# Reading an interface change by change: a two-helix face on RuvC

The target is the crossover junction endodeoxyribonuclease RuvC.

Target sequence: MLGSVVKVLGIDPGLSATGFGLIDGDLKVLDYGVVKTRKGDLGERLSKIYDAVEGLLETHRPTWAVLESVIYHKNVNSALLLGAARGVTLLALHRKKVRIAEFSPTAVKLAVTGNGRASKGQVAYMVKRIFGLEESDLQDHITDALAVALTLVLKGNDLLA

Starting binder sequence: DKERFKELVIFLLNVKIKMGNIFLKLVEEEIGDKDAIKEIKKIIKKLKKALDEAKTSDSEKLFKEGDKLQKKIKIIFNKTYMPKVDKQ

A model of the two together, with the target as the first chain:
Amino acid sequence: MLGSVVKVLGIDPGLSATGFGLIDGDLKVLDYGVVKTRKGDLGERLSKIYDAVEGLLETHRPTWAVLESVIYHKNVNSALLLGAARGVTLLALHRKKVRIAEFSPTAVKLAVTGNGRASKGQVAYMVKRIFGLEESDLQDHITDALAVALTLVLKGNDLLA
Amino acid sequence: DKERFKELVIFLLNVKIKMGNIFLKLVEEEIGDKDAIKEIKKIIKKLKKALDEAKTSDSEKLFKEGDKLQKKIKIIFNKTYMPKVDKQ
Repeated sequence: MLGSVVKVLGIDPGLSATGFGLIDGDLKVLDYGVVKTRKGDLGERLSKIYDAVEGLLETHRPTWAVLESVIYHKNVNSALLLGAARGVTLLALHRKKVRIAEFSPTAVKLAVTGNGRASKGQVAYMVKRIFGLEESDLQDHITDALAVALTLVLKGNDLLA
Repeated sequence: DKERFKELVIFLLNVKIKMGNIFLKLVEEEIGDKDAIKEIKKIIKKLKKALDEAKTSDSEKLFKEGDKLQKKIKIIFNKTYMPKVDKQ
């Protein structure tokens, strides 16, 4: 049964905090967390993110990794830093030959809540209810990462073939 | 690779049934809309029938049926449960 062998790693990249969540095809949460970096040398911060993602891939050997598509940021500097964090994440995934899927923010919201215009708070709430994590004090990066992983499992179409 | 696609369809139907049951539980426990509960139960039953058929039948048709049924559950859920979440 594919559910027992499917492991999906959701990643919410960010320079200061990169969230991750690992689920299986039975919708069980296998792991989650945040990789944090301190203000300082950009190269060192990006290297830490790369190494952390690589470590997750070596530990868990997911069949898929999933990210949310790039969203618009009004702050140009924030957009550039997000792009850098996203870039090293994609590089680590590619070098470990992990299959990569991306979903728009609208697709994630629709999959998780049934409403493509749901708020981030509504998505976080539903993620916690779906995974039985209501009592956990989860950072937004974690619920965002779990949401995008869940989206792949729910849509499951040609990408899982 | 018909065997591989069949496994994917069975997997996806199982996931859709699991999500349907989660949505049903939320509506039952927190909303109590009897018409919505009855409708979601009917759709879950159709998903389970589709799962049984996927083991022996043309998987492409059942893949599309599963997707349609999941969408129906999401519509009901969005009309009944999500307004409550908006108030929080």

No laboratory measurement stands behind this account: the structures and the binding outcomes alike are computational predictions.

## Helix 1 beside the target's R129 and I130

Trial 1 made the change M19V, in the middle of the binder's helix 1. Introduced into this binder, M19V was predicted to be an improvement for binding, and it was carried forward. M19 had rested against the target's L27, I130 and L154; V19 kept only L154. Since the listed contacts shrank, they do not explain the gain. Perhaps the smaller side chain simply fitted better.

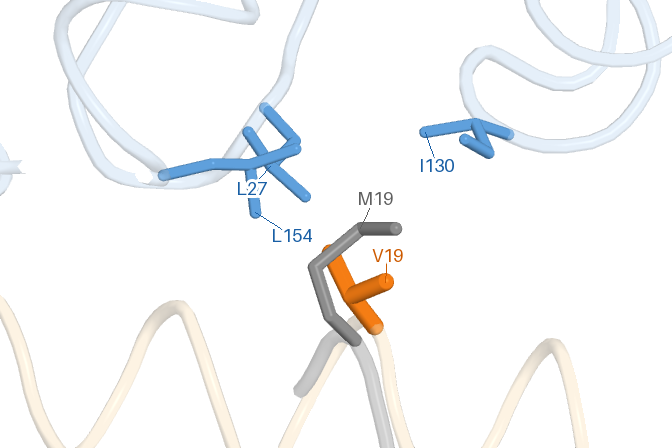
Close-up of M19V, with the old side chain in gray, the new one in orange and the target's L27, I130 and L154 in blue. Throughout, dashed lines are the polar contacts of just the one model drawn; some don't hold up in repeat predictions, and the text doesn't count them.

Trial 2 tried L26F, further along helix 1. The model suggested that L26F left affinity for the target far lower than before, so L26 stayed. L26 had lain against the target's R129, and F26 reached both R129 and M126. The extra contact did not pay, perhaps because the bulkier ring disturbed the fit around it: K18, F63 and K74 of the binder each lost a contact elsewhere.

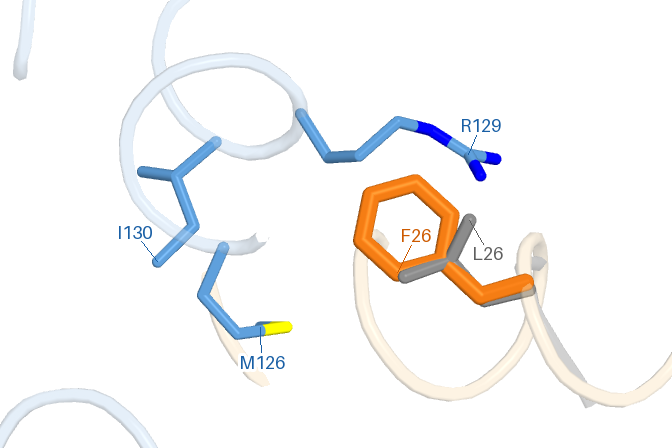
Close-up of L26F, with the target's M126, R129 and I130.

Trial 3 combined I22F on helix 1 with F63R on helix 3. Predicted engagement of the target by the I22F/F63R variant waned sharply, and the running best was kept. F22 still touched the target's I130 and added R129. F63 had nestled against G156, N157 and L160 of the target; R63 kept L160 and formed a hydrogen bond to N157. A charged side chain probably suits that largely nonpolar contact less well than an aromatic ring, but the pair cannot be separated.

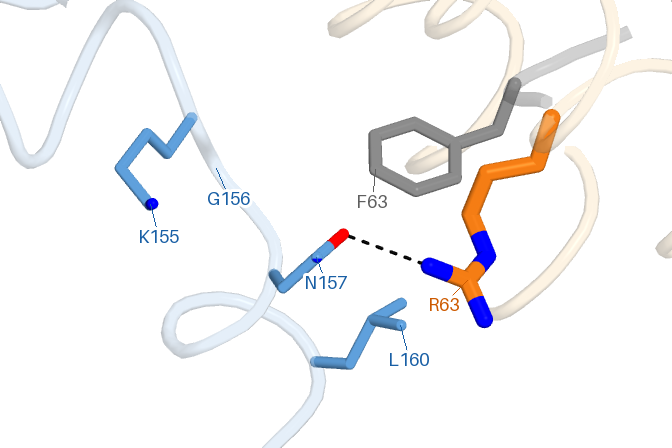
Close-up of F63R, with the target's K155, G156, N157 and L160.

Trial 4 made the change E30D, near the end of helix 1. Once E30D was introduced, the binder became a weaker binder by prediction, and E30 was retained. Both side chains formed a salt bridge with the target's R129, so the charge pairing survived. Aspartate is shorter, which may have made that reach less comfortable. The binder's F63 and Q88 also lost contacts, with G156 and Y125 of the target.

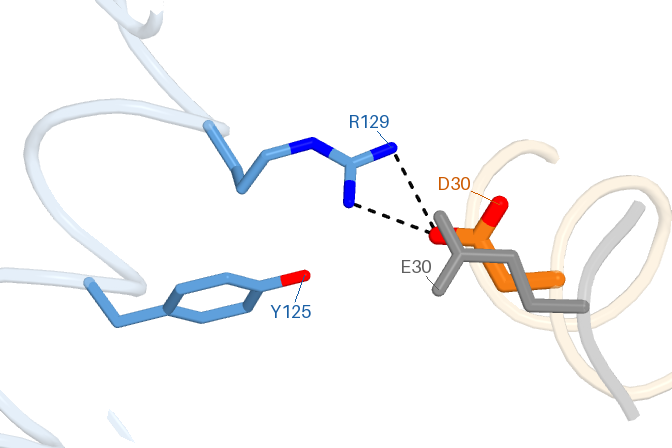
Close-up of E30D, with the target's Y125 and R129.

## Helix 3 between the target's A111 and Y125

Trial 5 paired K74V with Y81E, both on helix 3. Following K74V/Y81E, the complex with the target was predicted to be far less stable, and neither change was kept. K74 had made a hydrogen bond to the backbone of the target's A111 and lain against A111 and G114; V74 touched only G114. Y81 had made hydrogen bonds to the target's Y125 and R129 while resting on Y125, and E81 held no lasting contact. The likely cost is the loss of polar and aromatic contacts together, though the shares of the two changes are unknown.

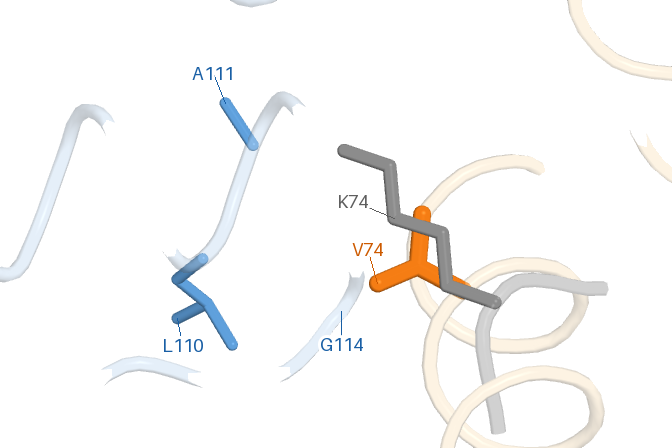
Close-up of K74V, with the target's L110, A111 and G114.

Trial 6 joined V9A on helix 1 to Y81F on helix 3. Introduced into this binder, V9A/Y81F was a predicted setback for binding, and the running best stood. V9 had only grazed the target's L160, and A9 did not reach it steadily. F81 still lay against the target's Y125, but without the tyrosine's hydroxyl it lost the hydrogen bonds to Y125 and R129. That loss may have contributed; the pairing with V9A leaves its weight uncertain.

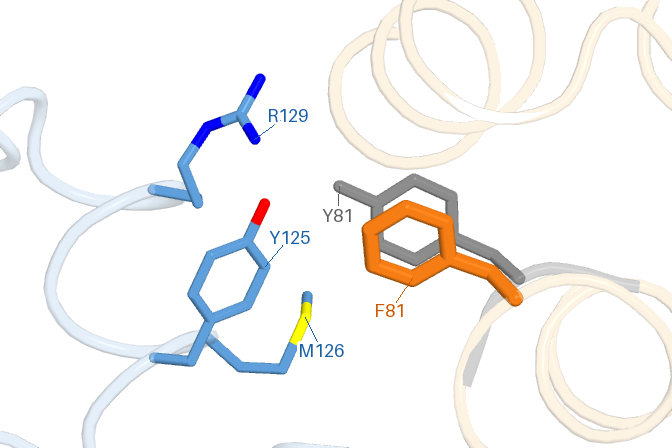
Close-up of Y81F, with the target's Y125, M126 and R129.

## Along helix 1, from R4 to L26

Trial 7 made the change V15L, in the first half of helix 1. The model suggested that V15L left affinity for the target far lower than before, and V15 was restored. Both side chains rested against the target's V153. The added bulk may have crowded its surroundings: elsewhere, the binder's F11, K18 and F63 lost contacts with the target's V6, L27 and G156.

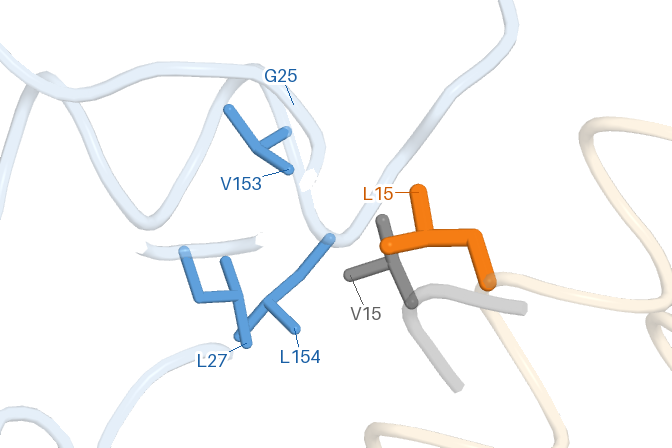
Close-up of V15L, with the target's G25, L27, V153 and L154.

Trial 8 combined E7D and L26R, at opposite ends of helix 1. Predicted engagement of the target by the E7D/L26R variant waned severely, and it was set aside. Before, E7 had touched the target's L2 and L26 had lain against R129. Neither new side chain could be placed reliably, so its contacts cannot be read. One plausible problem is arginine's positive charge near the target's R129, also positive, but the two changes were not tested apart.

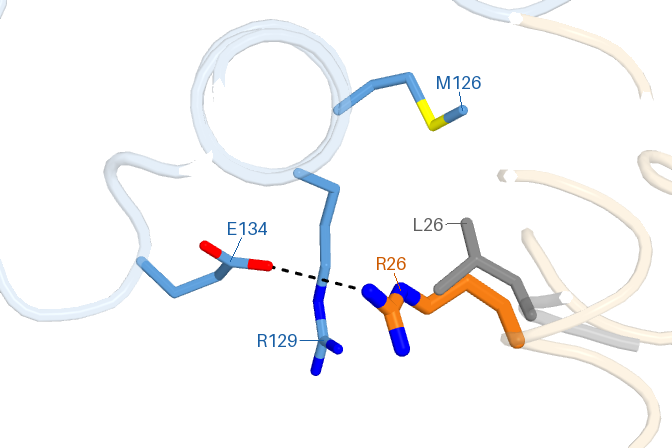
Close-up of L26R, with the target's M126, R129 and E134.

Trial 9 tried R4I, near the start of helix 1. Once R4I was introduced, the binder became neither a tighter nor a weaker binder by prediction, and R4 was kept. R4 had sat near the target's R99, positive beside positive; I4 merely brushed L2. Removing the like charge brought no clear predicted benefit, perhaps because this position contributes little. Contacts with the target's R129 also shifted, with E29 gaining a salt bridge and Y81 losing a hydrogen bond.

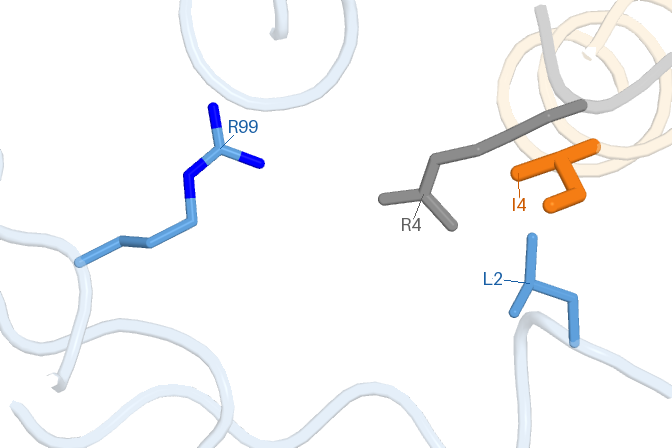
Close-up of R4I, with the target's L2 and R99.

## The start of helix 1 and the end of helix 3

Trial 10 paired E7Q on helix 1 with V85I on helix 3. Following E7Q/V85I, the complex with the target was predicted to be more stable, and both changes joined the running best. Q7 touched the target's L2 more lightly than E7 had. I85 rested on the target's Q122 and Y125, just as V85 had, and its slightly larger nonpolar side chain may have filled that contact better. Elsewhere, N78 gained a hydrogen bond to the backbone of T113, while Y81 lost the one to R129. The pair shares the credit.

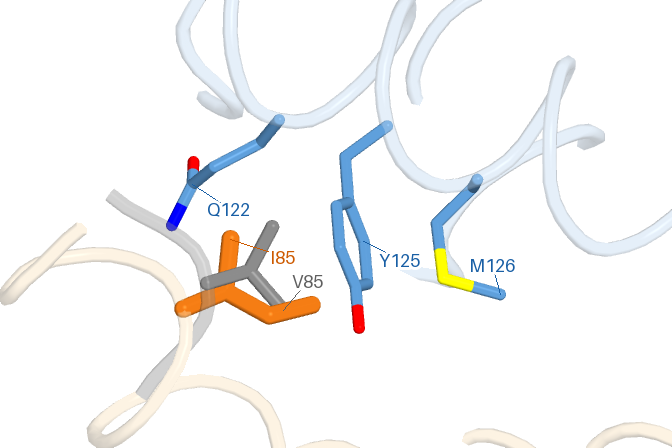
Close-up of V85I, with the target's Q122, Y125 and M126.

Trial 11 made the change F11M, on helix 1. Introduced into this binder, F11M was predicted to be a large improvement for binding, and it was carried forward. F11 had lain against the target's G3, V6, G25 and V153; M11 kept all but V153. A slimmer, nonaromatic side chain may suit this spot between two glycines better than a broad ring. K18 also gained a hydrogen bond to the backbone of the target's D26, and L26 gained contact with Y125, while E30 lost its salt bridge with R129.

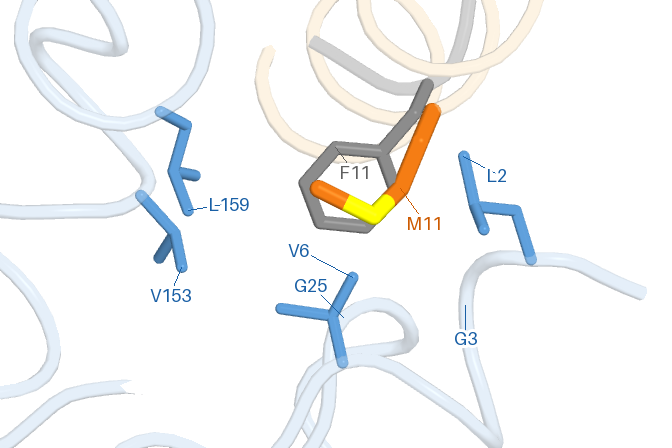
Close-up of F11M, with the target's L2, G3, V6, G25, V153 and L159.

Trial 12 combined K6R and V15A, both on helix 1. The model suggested that K6R/V15A left affinity for the target about where it was, and the running best was unchanged. Position 6 had no steady contact with the target in either form. A15 kept the target's L27 but gave up V153, and K16 lost its hydrogen bond to the backbone of L154. Small side chains seem tolerable at position 15, although a compensating effect from K6R cannot be excluded.

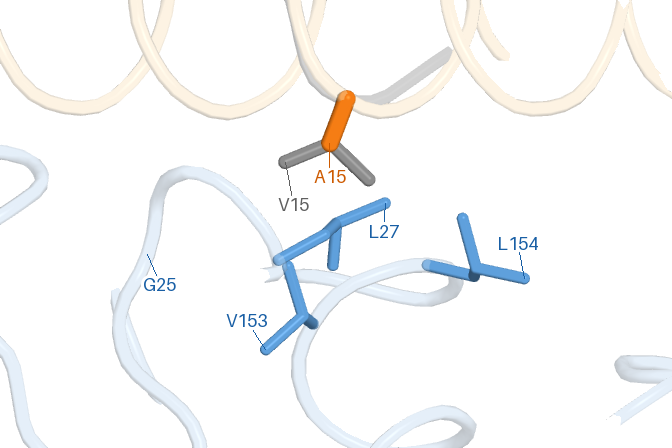
Close-up of V15A, with the target's G25, L27, V153 and L154.

## Helix 3 over the target's T113 and G114

Trial 13 joined K74M to K84W, both on helix 3. Predicted engagement of the target by the K74M/K84W variant waned, and neither change was kept. K74 had made a hydrogen bond to the backbone of the target's A111 and touched G114. M74 gave up that bond and rested on T113 and G114 instead. W84 only skimmed Y125, where K84 had reached nothing. The lost polar contact is a possible cause, not an isolated one.

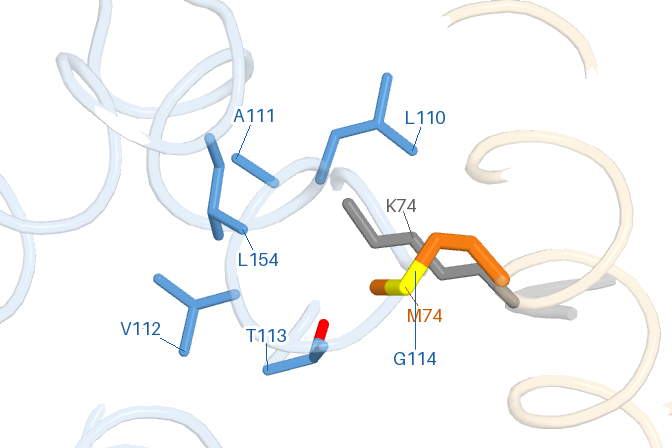
Close-up of K74M from the K74M/K84W trial, with the target's L110, A111, V112, T113, G114 and L154.

Trial 14 made the change N78G, also on helix 3. Once N78G was introduced, the binder became neither a tighter nor a weaker binder by prediction, and N78 stayed. N78 had made hydrogen bonds to the backbone of the target's T113 and G114, whereas G78, with no side chain to offer, lightly touched both. New contacts elsewhere may have offset the loss, among them a hydrogen bond from Q70 to the backbone of L154.

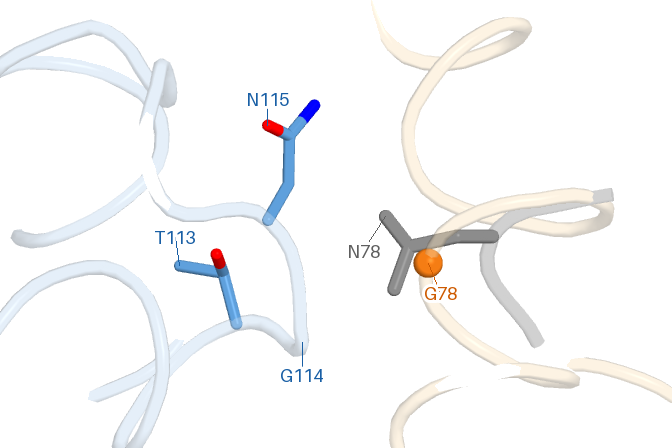
Close-up of N78G, with the target's T113, G114 and N115.

Trial 15 combined L26F on helix 1 with K74M on helix 3. Following L26F/K74M, the complex with the target was predicted to be less stable, and the running best remained. L26 had touched the target's Y125, M126 and R129; F26 lost Y125. M74 again exchanged the hydrogen bond to the backbone of A111 for contact with T113, and N78 lost its own bonds to the backbone of T113 and G114. Fewer polar contacts may be part of the cost, but the changes came together.

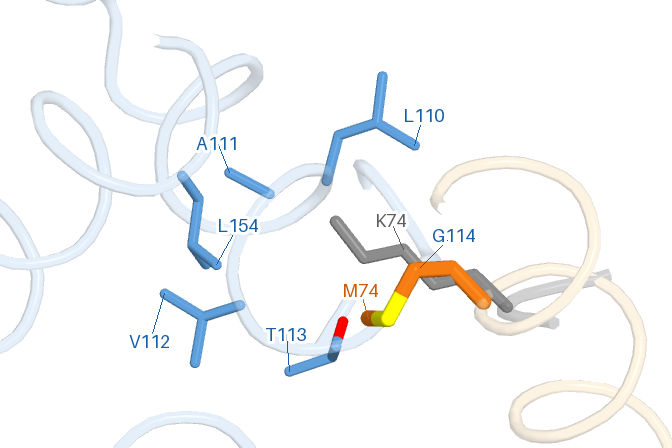
Close-up of K74M from the L26F/K74M trial, with the target's L110, A111, V112, T113, G114 and L154.

Trial 16 tried K64E, on helix 3. Introduced into this binder, K64E was predicted to be a roughly neutral change for binding, and K64 was kept. Neither side chain had a steady contact with the target. Even a reversal of charge probably matters little at a position so far from the interface.

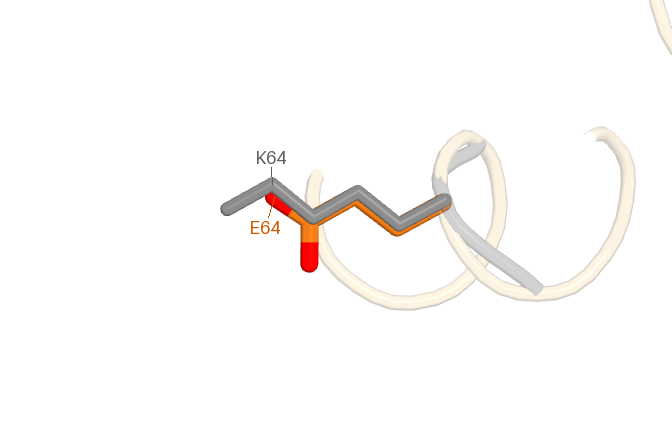
Close-up of K64E, where no target residue is close enough to be drawn.

## Helix 1 at K16 and I22

Trial 17 paired R4N with K16E, both on helix 1. The model suggested that R4N/K16E left affinity for the target lower than before, and the pair was dropped. R4 and N4 alike just grazed the target's L2. K16 had made a hydrogen bond to the backbone of L154, which E16 only brushed. Yet K16 lost that same bond in trial 12 without a clear predicted penalty, so the contacts do not settle the cause.

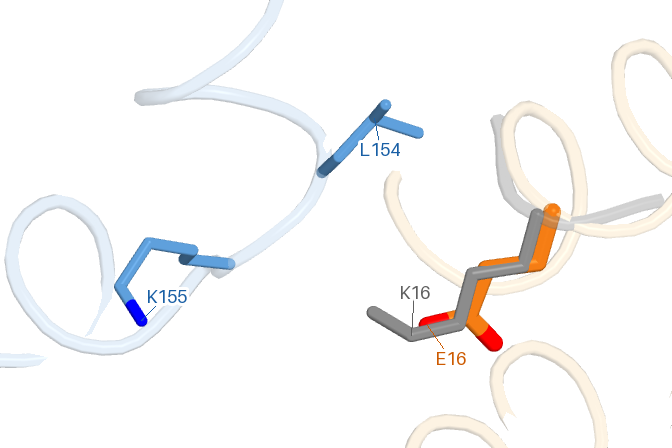
Close-up of K16E, with the target's L154 and K155.

Trial 18 made the change I22Y, on helix 1. Predicted engagement of the target by the I22Y variant waned, and I22 was retained. I22 had rested against the target's R129 and I130, while Y22 kept only I130. The larger, more polar side chain may fit poorly here. E30 gained a hydrogen bond to Y125 and a salt bridge with R129, but these did not rescue the prediction.

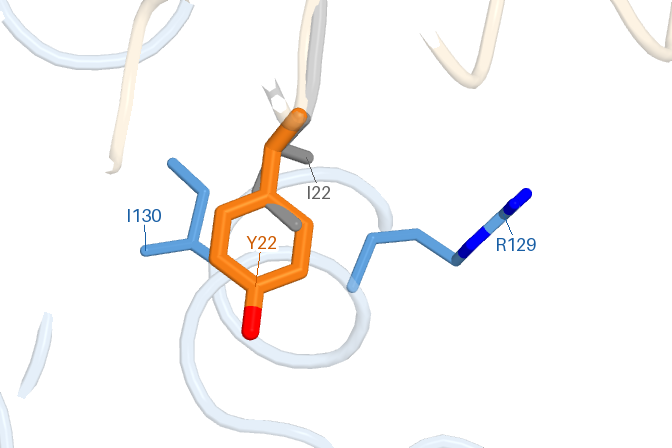
Close-up of I22Y, with the target's R129 and I130.

## The resulting design

The best design was the one reached in trial 11, carrying M19V, E7Q, V85I and F11M. It was predicted to bind far better than the start.

Final binder sequence: DKERFKQLVIMLLNVKIKVGNIFLKLVEEEIGDKDAIKEIKKIIKKLKKALDEAKTSDSEKLFKEGDKLQKKIKIIFNKTYMPKIDKQ

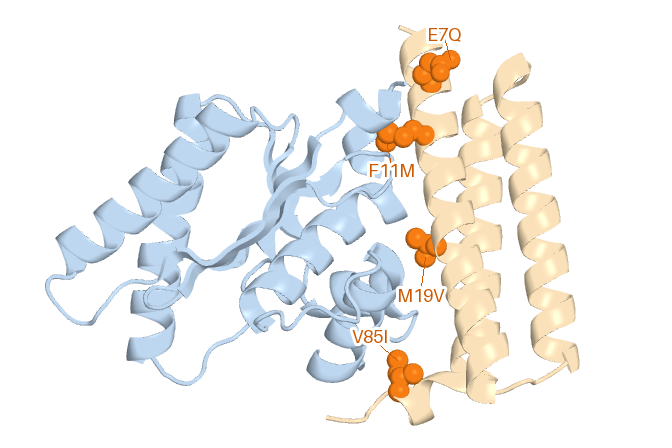
The whole final complex, with the target in pale blue, the binder in pale orange and the side chains that differ from the start as orange spheres.

## What this target wants from a binder

The predictions favor a nonpolar stripe along helix 1, with side chains sized to each spot. Methionine is favored at 11, beside the target's G3, V6 and G25, and valine at 19, near I130 and L154. Position 15 should stay small: leucine was strongly disfavored, while alanine looked tolerable in a paired trial. Leucine at 26 and isoleucine at 22 are worth keeping. Phenylalanine at 26 and tyrosine at 22 each fared worse alone, and the paired trials at both positions fit that pattern.

On helix 3, the predictions favor keeping K74, which reaches the backbone of A111, and Y81, which offers both a ring and a hydroxyl to Y125. Every replacement at these two positions came with another change and fared worse, so the advice is reasonable but not isolated. The same caution applies to F63, beside G156, N157 and L160, and to isoleucine at 85 together with glutamine at 7.

Near the target's R129, negative charge is the sensible choice. Glutamate at 30 was favored over aspartate, though its salt bridge is not indispensable, since E29 makes one in the final model. Avoid adding positive charge there. Positions 4, 64 and 78 each tolerated a single change with little predicted effect, which makes them better places to vary than the nonpolar stripe.